Researcher: The target is allene oxide cyclase from an Actinomycetes bacterium.

Target sequence: MRKTLLAVTAGLGLGLIGGSATLGSTELTKPGTIRLTTRGLAEQFVDRAGPGRGAGDMIVIRELLYNKAITRKAIGHAELVCTYTGEFSRQCNGTFSLPRGKIVVAGALVYRQFYVLAVVGGTGLYDNVRGSLTVTLLERSPRRDLVFFRLIV

Starting minibinder: MVEINEDDDDDDDDDDERIKYAELLYKAFERFLEKGSMSPENQRLLFEAYHAQLNGDIEEFKRLMKELEKR

Predicted complex (target, then binder):
Amino acid sequence: MRKTLLAVTAGLGLGLIGGSATLGSTELTKPGTIRLTTRGLAEQFVDRAGPGRGAGDMIVIRELLYNKAITRKAIGHAELVCTYTGEFSRQCNGTFSLPRGKIVVAGALVYRQFYVLAVVGGTGLYDNVRGSLTVTLLERSPRRDLVFFRLIV
Amino acid sequence: MVEINEDDDDDDDDDDERIKYAELLYKAFERFLEKGSMSPENQRLLFEAYHAQLNGDIEEFKRLMKELEKR
Repeated sequence: MRKTLLAVTAGLGLGLIGGSATLGSTELTKPGTIRLTTRGLAEQFVDRAGPGRGAGDMIVIRELLYNKAITRKAIGHAELVCTYTGEFSRQCNGTFSLPRGKIVVAGALVYRQFYVLAVVGGTGLYDNVRGSLTVTLLERSPRRDLVFFRLIV
Repeated sequence: MVEINEDDDDDDDDDDERIKYAELLYKAFERFLEKGSMSPENQRLLFEAYHAQLNGDIEEFKRLMKELEKR
């Protein structure tokens, strides 16, 4: 009793589609820029590692986003969660929620005065976006930052 | 997607000198990142400029920005 193999294996090419995320590269020759200011809404420290800031501690950050000075209506919000990797260093993930979509950021930071995070994706208008988020401290109390996205697809 | 509309709102905001100075610092920081010129000396100058701006020492800030522009 021999089974004829095979002919069915003709289905071998079926699963492959060339999942090509072909880019519109000509539209990427000029990176898009978004300039925002932020105002801190909440900062919740989660002490997991004993007194003081140390590895394993976490901080949850909520912010309002503005096109211009904070005296205008907020246009969105951001939420970030950072895990400390030392006394000062921390690994962060965050999402900036804007009227036309979301921008997702990640990376490590040390200096609170200025830092850069990677843009790792987005939704809506920002689908397939990559780039950088640069943050510079504007004011300490209340916390305000100047934020620049430089985006490419 | 060359144009991202989220920051094209040009409503009349208050003239926030603090935002103006922070934008100058952002531009210097971005220039160093793009050129790969974040040397120890350039980092130190940038830190000092950020500290001067945050402390309201505008004369020191302006002096440091002139130094940064030479780099």

Modeller: Every structure and binding outcome here is a computed prediction, not a measurement.

Researcher: What does Glu6Asp + Tyr26Lys do, in the binder's early loop and helix 2?

Modeller: The starting design has no reliable placement on the target, so neither old residue has known contacts. Predicted affinity falls. The variant is equally unplaced, leaving no structural explanation.

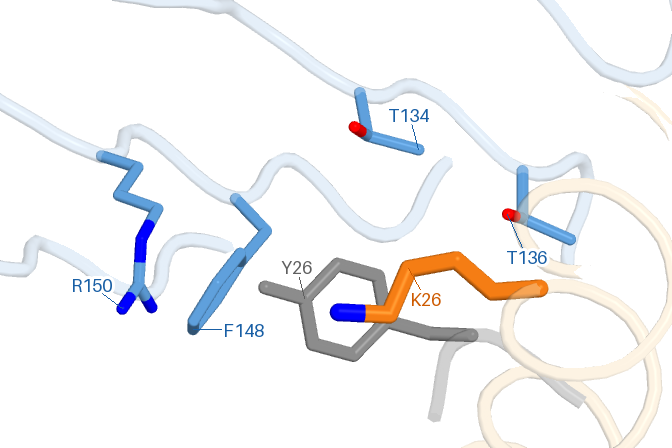
Tyr26Lys near target Thr134, Thr136, Phe148 and Arg150, with the old side chain gray, the new one orange and target residues blue. The close-ups each come from a single predicted structure, whose polar contacts are dashed; the text follows the consensus of the predictions, so the two can differ.

Researcher: And Gln43Asn + Leu46Gly, in helix 3?

Modeller: Their original partners are also unknown. The predicted effect is negative, and the binding mode stays uncertain. Glycine may destabilize the helix.

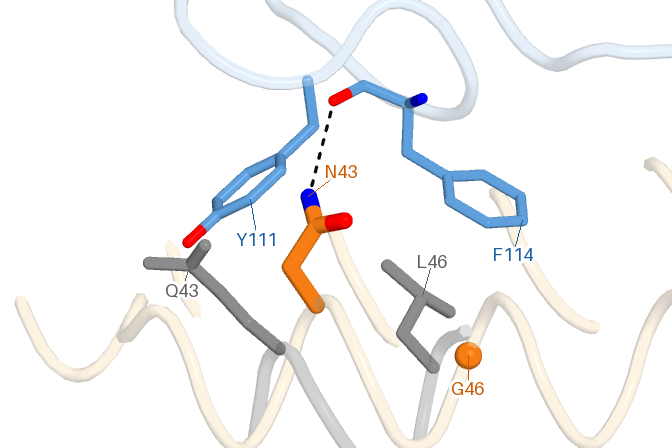
Gln43Asn + Leu46Gly near target Tyr111 and Phe114, with the old binder overlaid on the new pose.

Researcher: What about Tyr26Gln + Tyr50Asn?

Modeller: These tyrosines, in helices 2 and 3, have no established contacts. Predicted affinity rises sharply, making this the best design so far, now with a well-defined pose. Gln26 hydrogen-bonds to target Arg35 and Thr136 and the backbone of Thr134 and Leu146. Asn50 rests against target Phe114 and bonds to the Leu137 backbone. Slim amides probably reach strand backbone more easily than bulky rings, though the two mutations share the credit.

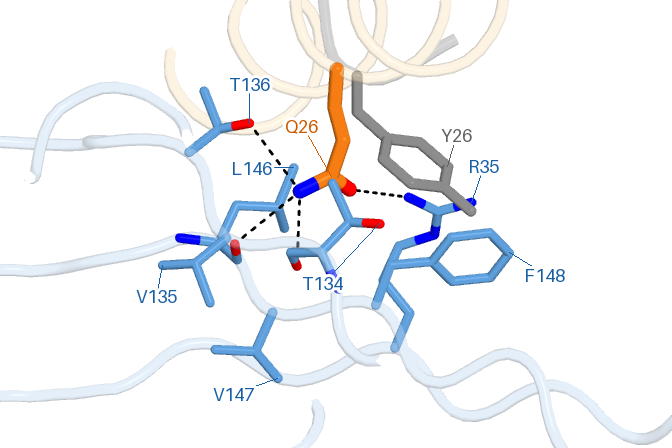
Tyr26Gln among target Arg35, Thr134, Thr136 and Leu146.

Researcher: With those carried forward, what does Arg18Phe + Ile19Asn do?

Modeller: In helix 2, both touch target Leu138. Arg18 also forms a salt bridge with target Glu139, despite nearby Arg144, and Ile19 meets target Thr37. Predicted affinity falls steeply, and the pose becomes uncertain. Losing a charge pair and a hydrophobic contact together is the likely cause.

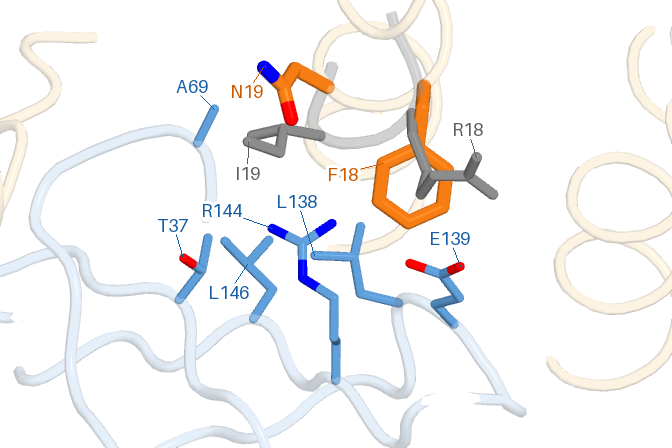
Arg18Phe + Ile19Asn, overlaid on the earlier pose, near target Thr37, Leu138 and Glu139.

Researcher: How does Glu34Ala + Phe47Ala fare?

Modeller: Glu34 has no lasting partner, while Phe47 lies against target Tyr111, Gln113 and Phe114. The predicted effect is strongly negative. Ala47 only grazes the latter two, suggesting that this aromatic patch needs a larger side chain.

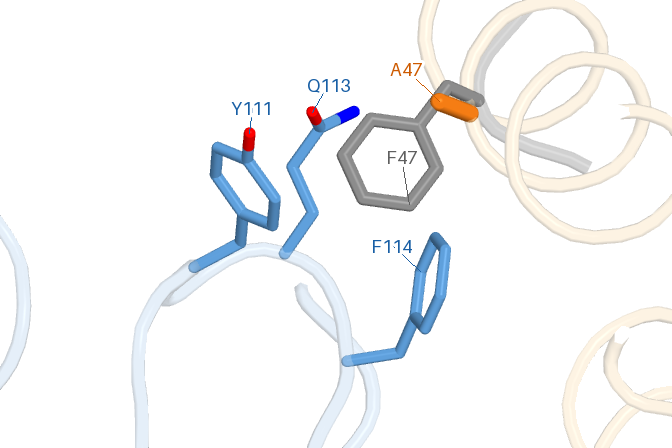
Phe47Ala beside target Tyr111, Gln113 and Phe114.

Researcher: What about Ala22Met + Leu33Val, in helix 2?

Modeller: Ala22 brushes target Thr136, Leu138 and Leu146, and Leu33 brushes target Val116. Predicted affinity falls. Met22 packs against Thr136 and Leu138, and Val33 against Val116, but binder Arg18 loses its packing with target Glu139. Methionine may be too long for the space.

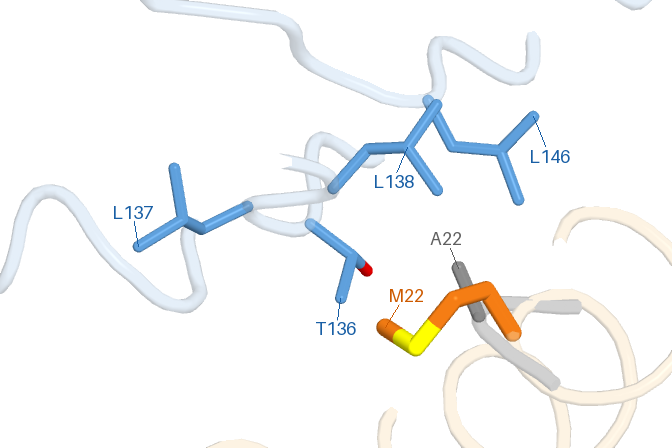
Ala22Met facing target Thr136, Leu138 and Leu146.

Researcher: And Asp9Trp + Arg18Trp?

Modeller: Asp9, in helix 1, has no regular partner here, and Arg18 contacts target Leu138 and Glu139. The predicted effect is negative. Trp9 finds nothing to hold, and Trp18 keeps only Leu138, so the missing Glu139 contact may matter.

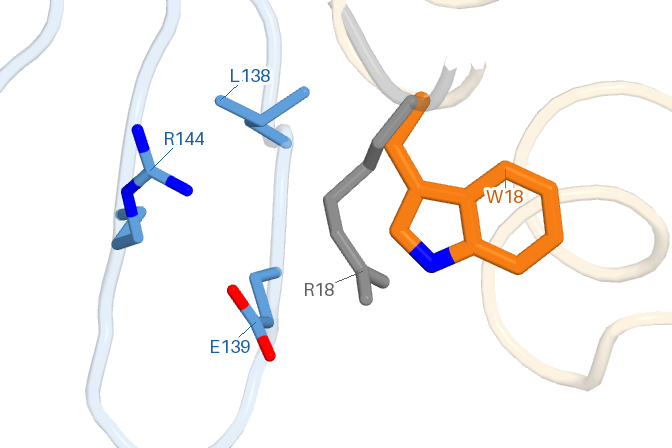
Arg18Trp near target Leu138, Glu139 and Arg144.

Researcher: What happens with Asp15Met + Ala22Tyr?

Modeller: Asp15, in helix 2, forms a salt bridge with target Arg144, and Ala22 sits lightly against the target's strands. Predicted affinity falls a long way. Met15 has no partner. Tyr22 packs against target Leu138 and bonds to its backbone, but the binder shifts and its Arg18 and Glu23 lose packing. Crowding and the lost charge could both contribute.

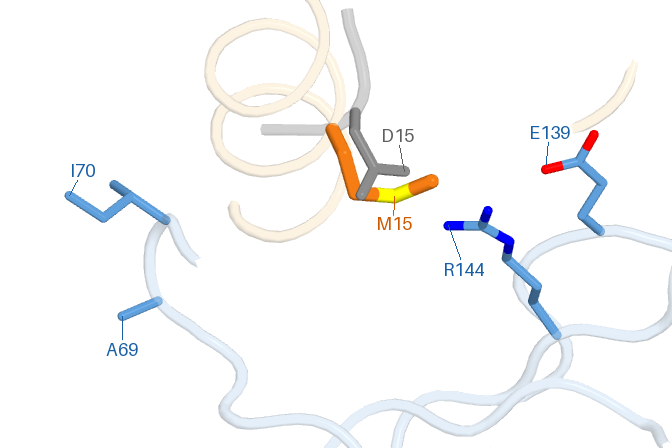
Asp15Met near target Ala69, Ile70 and Arg144.

Researcher: What about Arg18Tyr + Glu23Asp?

Modeller: Arg18 pairs with target Glu139. Glu23 pairs with target Arg35 and packs against it and Leu146. The predicted effect is heavily negative. Tyr18 hydrogen-bonds to Glu139 and Asp23 keeps its salt bridge, but the packing at 23 goes, the binder moves, and its Asp15 separates from target Arg144. Reach seems to matter alongside charge.

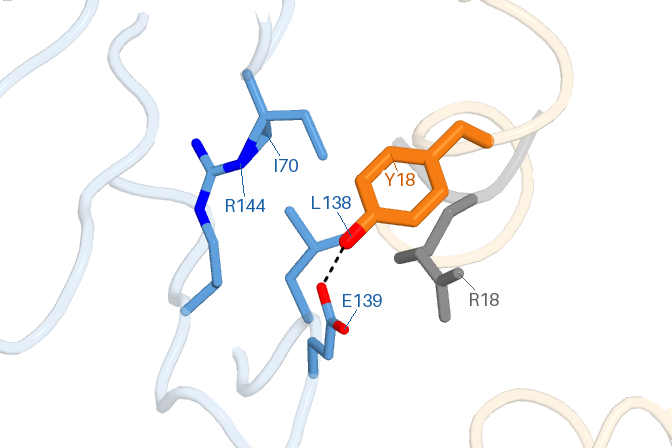
Arg18Tyr beside target Leu138, Glu139 and Arg144.

Researcher: And Leu25Ile + Phe47Arg?

Modeller: Both old residues touch target Phe114, with Phe47 also covering Tyr111 and Gln113. There is a large fall in predicted affinity. Ile25 moves to target Thr136, Arg47 loses Gln113, and the shifted binder's Phe29 leaves target Val116. A flexible, charged chain probably replaces the ring poorly.

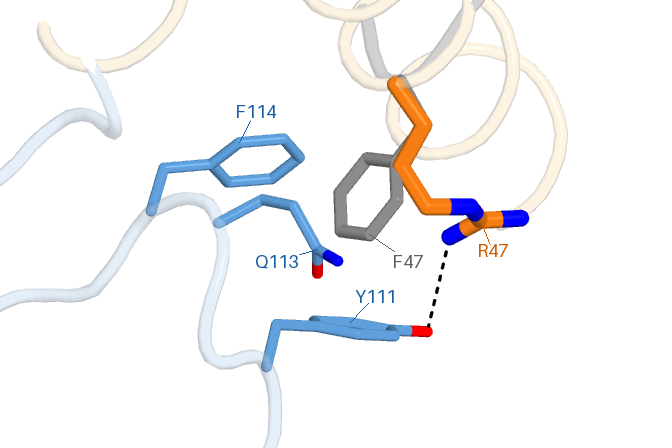
Phe47Arg against target Tyr111, Gln113 and Phe114.

Researcher: What does Asp15Asn + Leu25Phe do?

Modeller: Asp15 pairs with target Arg144, and Leu25 touches target Phe114. Predicted affinity falls sharply. Neutral Asn15 scarcely reaches Arg144. Phe25 adds target Thr136, but binder Arg18 and Phe29 lose packing. As with methionine at 15, the missing charge is a plausible cause, though the larger ring may also interfere.

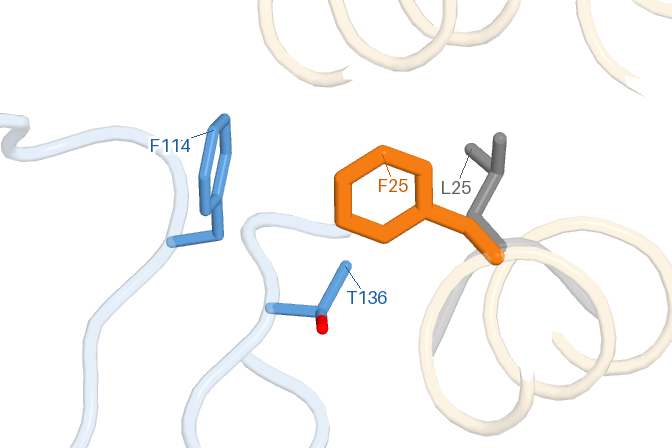
Leu25Phe beside target Phe114 and Thr136.

Researcher: How about Asp12Pro + Leu46Phe?

Modeller: Asp12, in a loop, skims target Thr71 and Arg72, while Leu46 rests on target Phe114. The predicted effect is strongly negative. Pro12 has no partner and Phe46 keeps Phe114, but the pose changes, costing binder Gln53 and Leu54 contacts at target Leu138 and Glu139. Either a stiffer loop or extra bulk could be responsible.

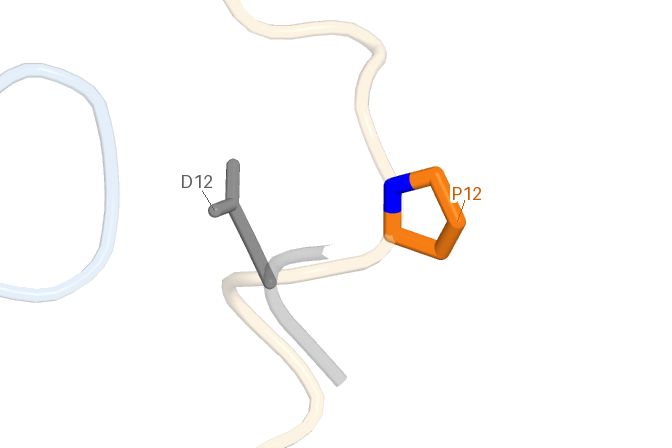
Asp12Pro, with the old binder overlaid on the new pose and no target residue close enough to draw.

Researcher: And Glu6Val + Leu54Tyr?

Modeller: Glu6 has no persistent contact, and Leu54, in helix 3, meets target Leu137, Glu139 and Arg140. Predicted affinity is essentially unchanged, so neither mutation is kept. Val6 stays free and Tyr54 retains Leu137 and Arg140, suggesting room for a ring there.

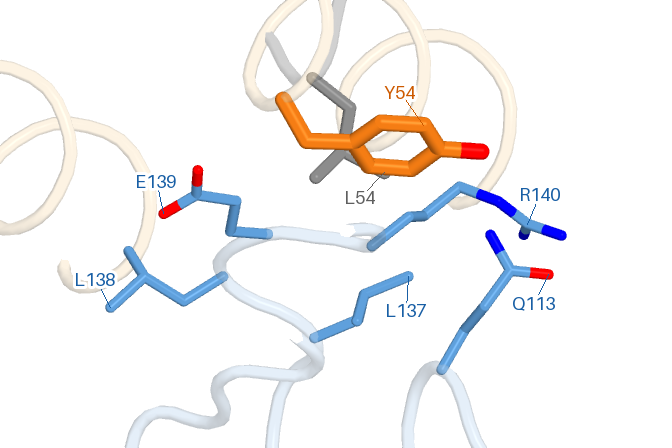
Leu54Tyr near target Leu137, Glu139 and Arg140.

Researcher: What about Asn50Tyr + Gln53Met?

Modeller: Asn50 and Gln53 hydrogen-bond to the target backbone at Leu137 and Leu138, respectively. Predicted affinity falls steeply. Tyr50 packs against target Gln113 and Leu137, and Met53 just grazes Leu137. Both bonds are gone, and packing apparently cannot replace them.

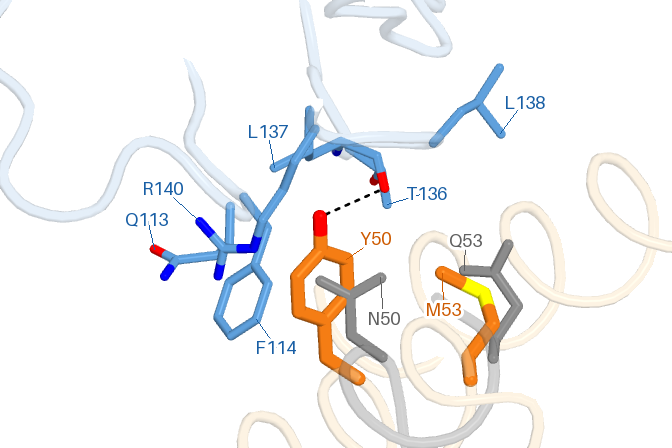
Asn50Tyr + Gln53Met near target Gln113, Phe114, Leu137 and Leu138.

Researcher: What does Glu6Phe + Ala22Thr do?

Modeller: Glu6 lacks a partner, and Ala22 only just reaches target Thr136, Leu138 and Leu146. The predicted effect is positive, and this becomes the best design so far. Thr22 packs against all three, although binder Leu25 leaves target Phe114. Threonine probably fills a gap too tight for methionine or tyrosine. Phe6 makes no lasting contact, but its contribution cannot be excluded.

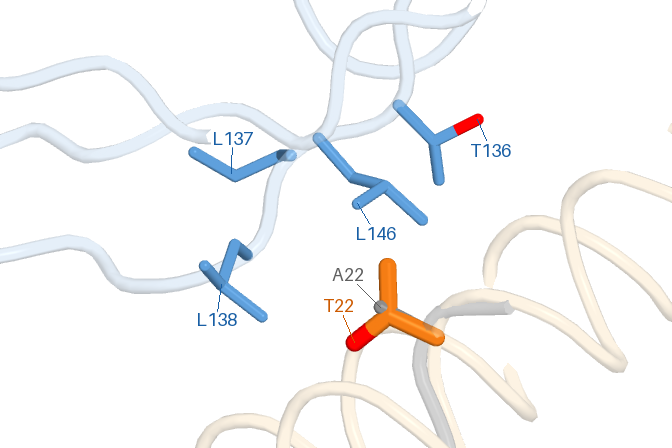
Ala22Thr against target Thr136, Leu138 and Leu146.

Researcher: Building on that, what about Arg18Met + Gln53Asn?

Modeller: Arg18 now packs against target Leu138 and Glu139 without the salt bridge, and Gln53 skims target Leu137 and Leu138. Predicted affinity falls. Met18 keeps only Leu138, Asn53 loses touch, and binder Asp8 gives up a salt bridge with target Arg72. Arginine's long, polar reach may be what suits this site.

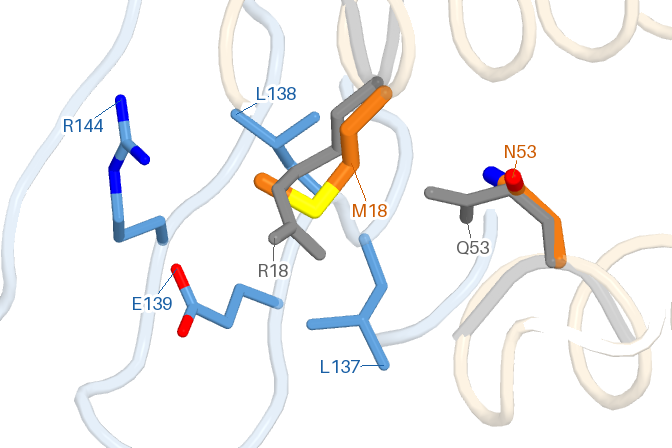
Arg18Met + Gln53Asn near target Leu137, Leu138 and Glu139.

Researcher: And Asp10Lys + Phe29Gln?

Modeller: Asp10 has no regular partner, while Phe29, in helix 2, covers target Phe114, Tyr115, Val116 and Thr134. The predicted effect is negative. Lys10 stays free. Gln29 gains a hydrogen bond to target Thr136 but loses Tyr115 and Val116, probably a poor trade on this hydrophobic patch. The bridge from binder Asp8 to target Arg72 also disappears.

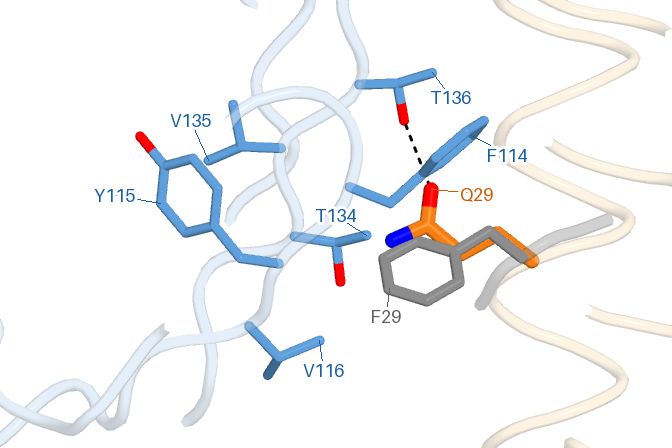
Phe29Gln near target Phe114, Tyr115, Val116 and Thr136, with the old binder overlaid on the new pose.

Researcher: What about Asp7Leu + Asp9Glu, in helix 1?

Modeller: Asp7 has no lasting contact, and Asp9 now pairs with target Arg72. Predicted affinity barely changes, so neither is kept. The pose shifts, with Leu7 meeting target Leu98 and Glu9 meeting target Asn67. That packing may offset the lost bridges from binder Asp8 and Asp9 to Arg72.

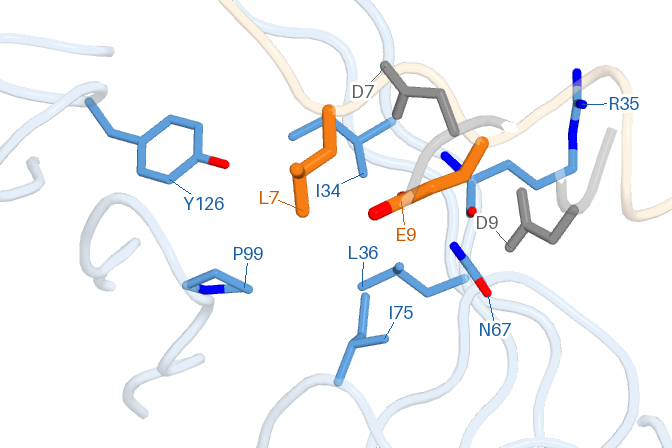
Asp7Leu + Asp9Glu near target Asn67, Ile75 and Pro99, with the old binder overlaid on the new pose.

Researcher: Which design comes out best overall?

Modeller: The one carrying Glu6Phe + Ala22Thr + Tyr26Gln + Tyr50Asn, with a confidently modelled interface and far higher predicted affinity than the start.

Final sequence: MVEINFDDDDDDDDDDERIKYTELLQKAFERFLEKGSMSPENQRLLFEANHAQLNGDIEEFKRLMKELEKR

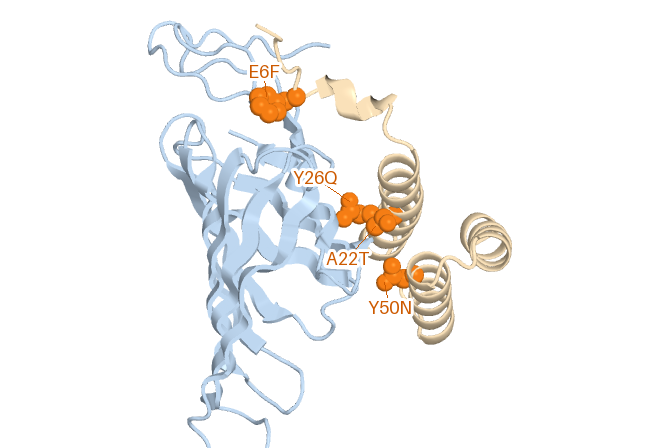
The final complex, with the target pale blue, the binder pale orange and the side chains that differ from the start as orange spheres.

Researcher: What does this target want from a binder?

Modeller: The predictions favor helices 2 and 3 lying against its strands. Amides at binder positions 26 and 50 bond to the target backbone, and a compact threonine at 22 fits against target Thr136, Leu138 and Leu146. Phenylalanines at 29 and 47, supported by Leu46, cover the patch around target Phe114, while Ile19 and Arg18 meet target Leu138. Acids at 15 and 23 pair with target Arg144 and Arg35.

Because mutations come in pairs, these individual preferences are inferences. The predictions argue against bulk at 22, replacing Arg18 or the phenylalanines at 29 and 47, neutralizing Asp15, shortening Glu23, and trading hydrogen bonds to the target backbone for hydrophobic packing.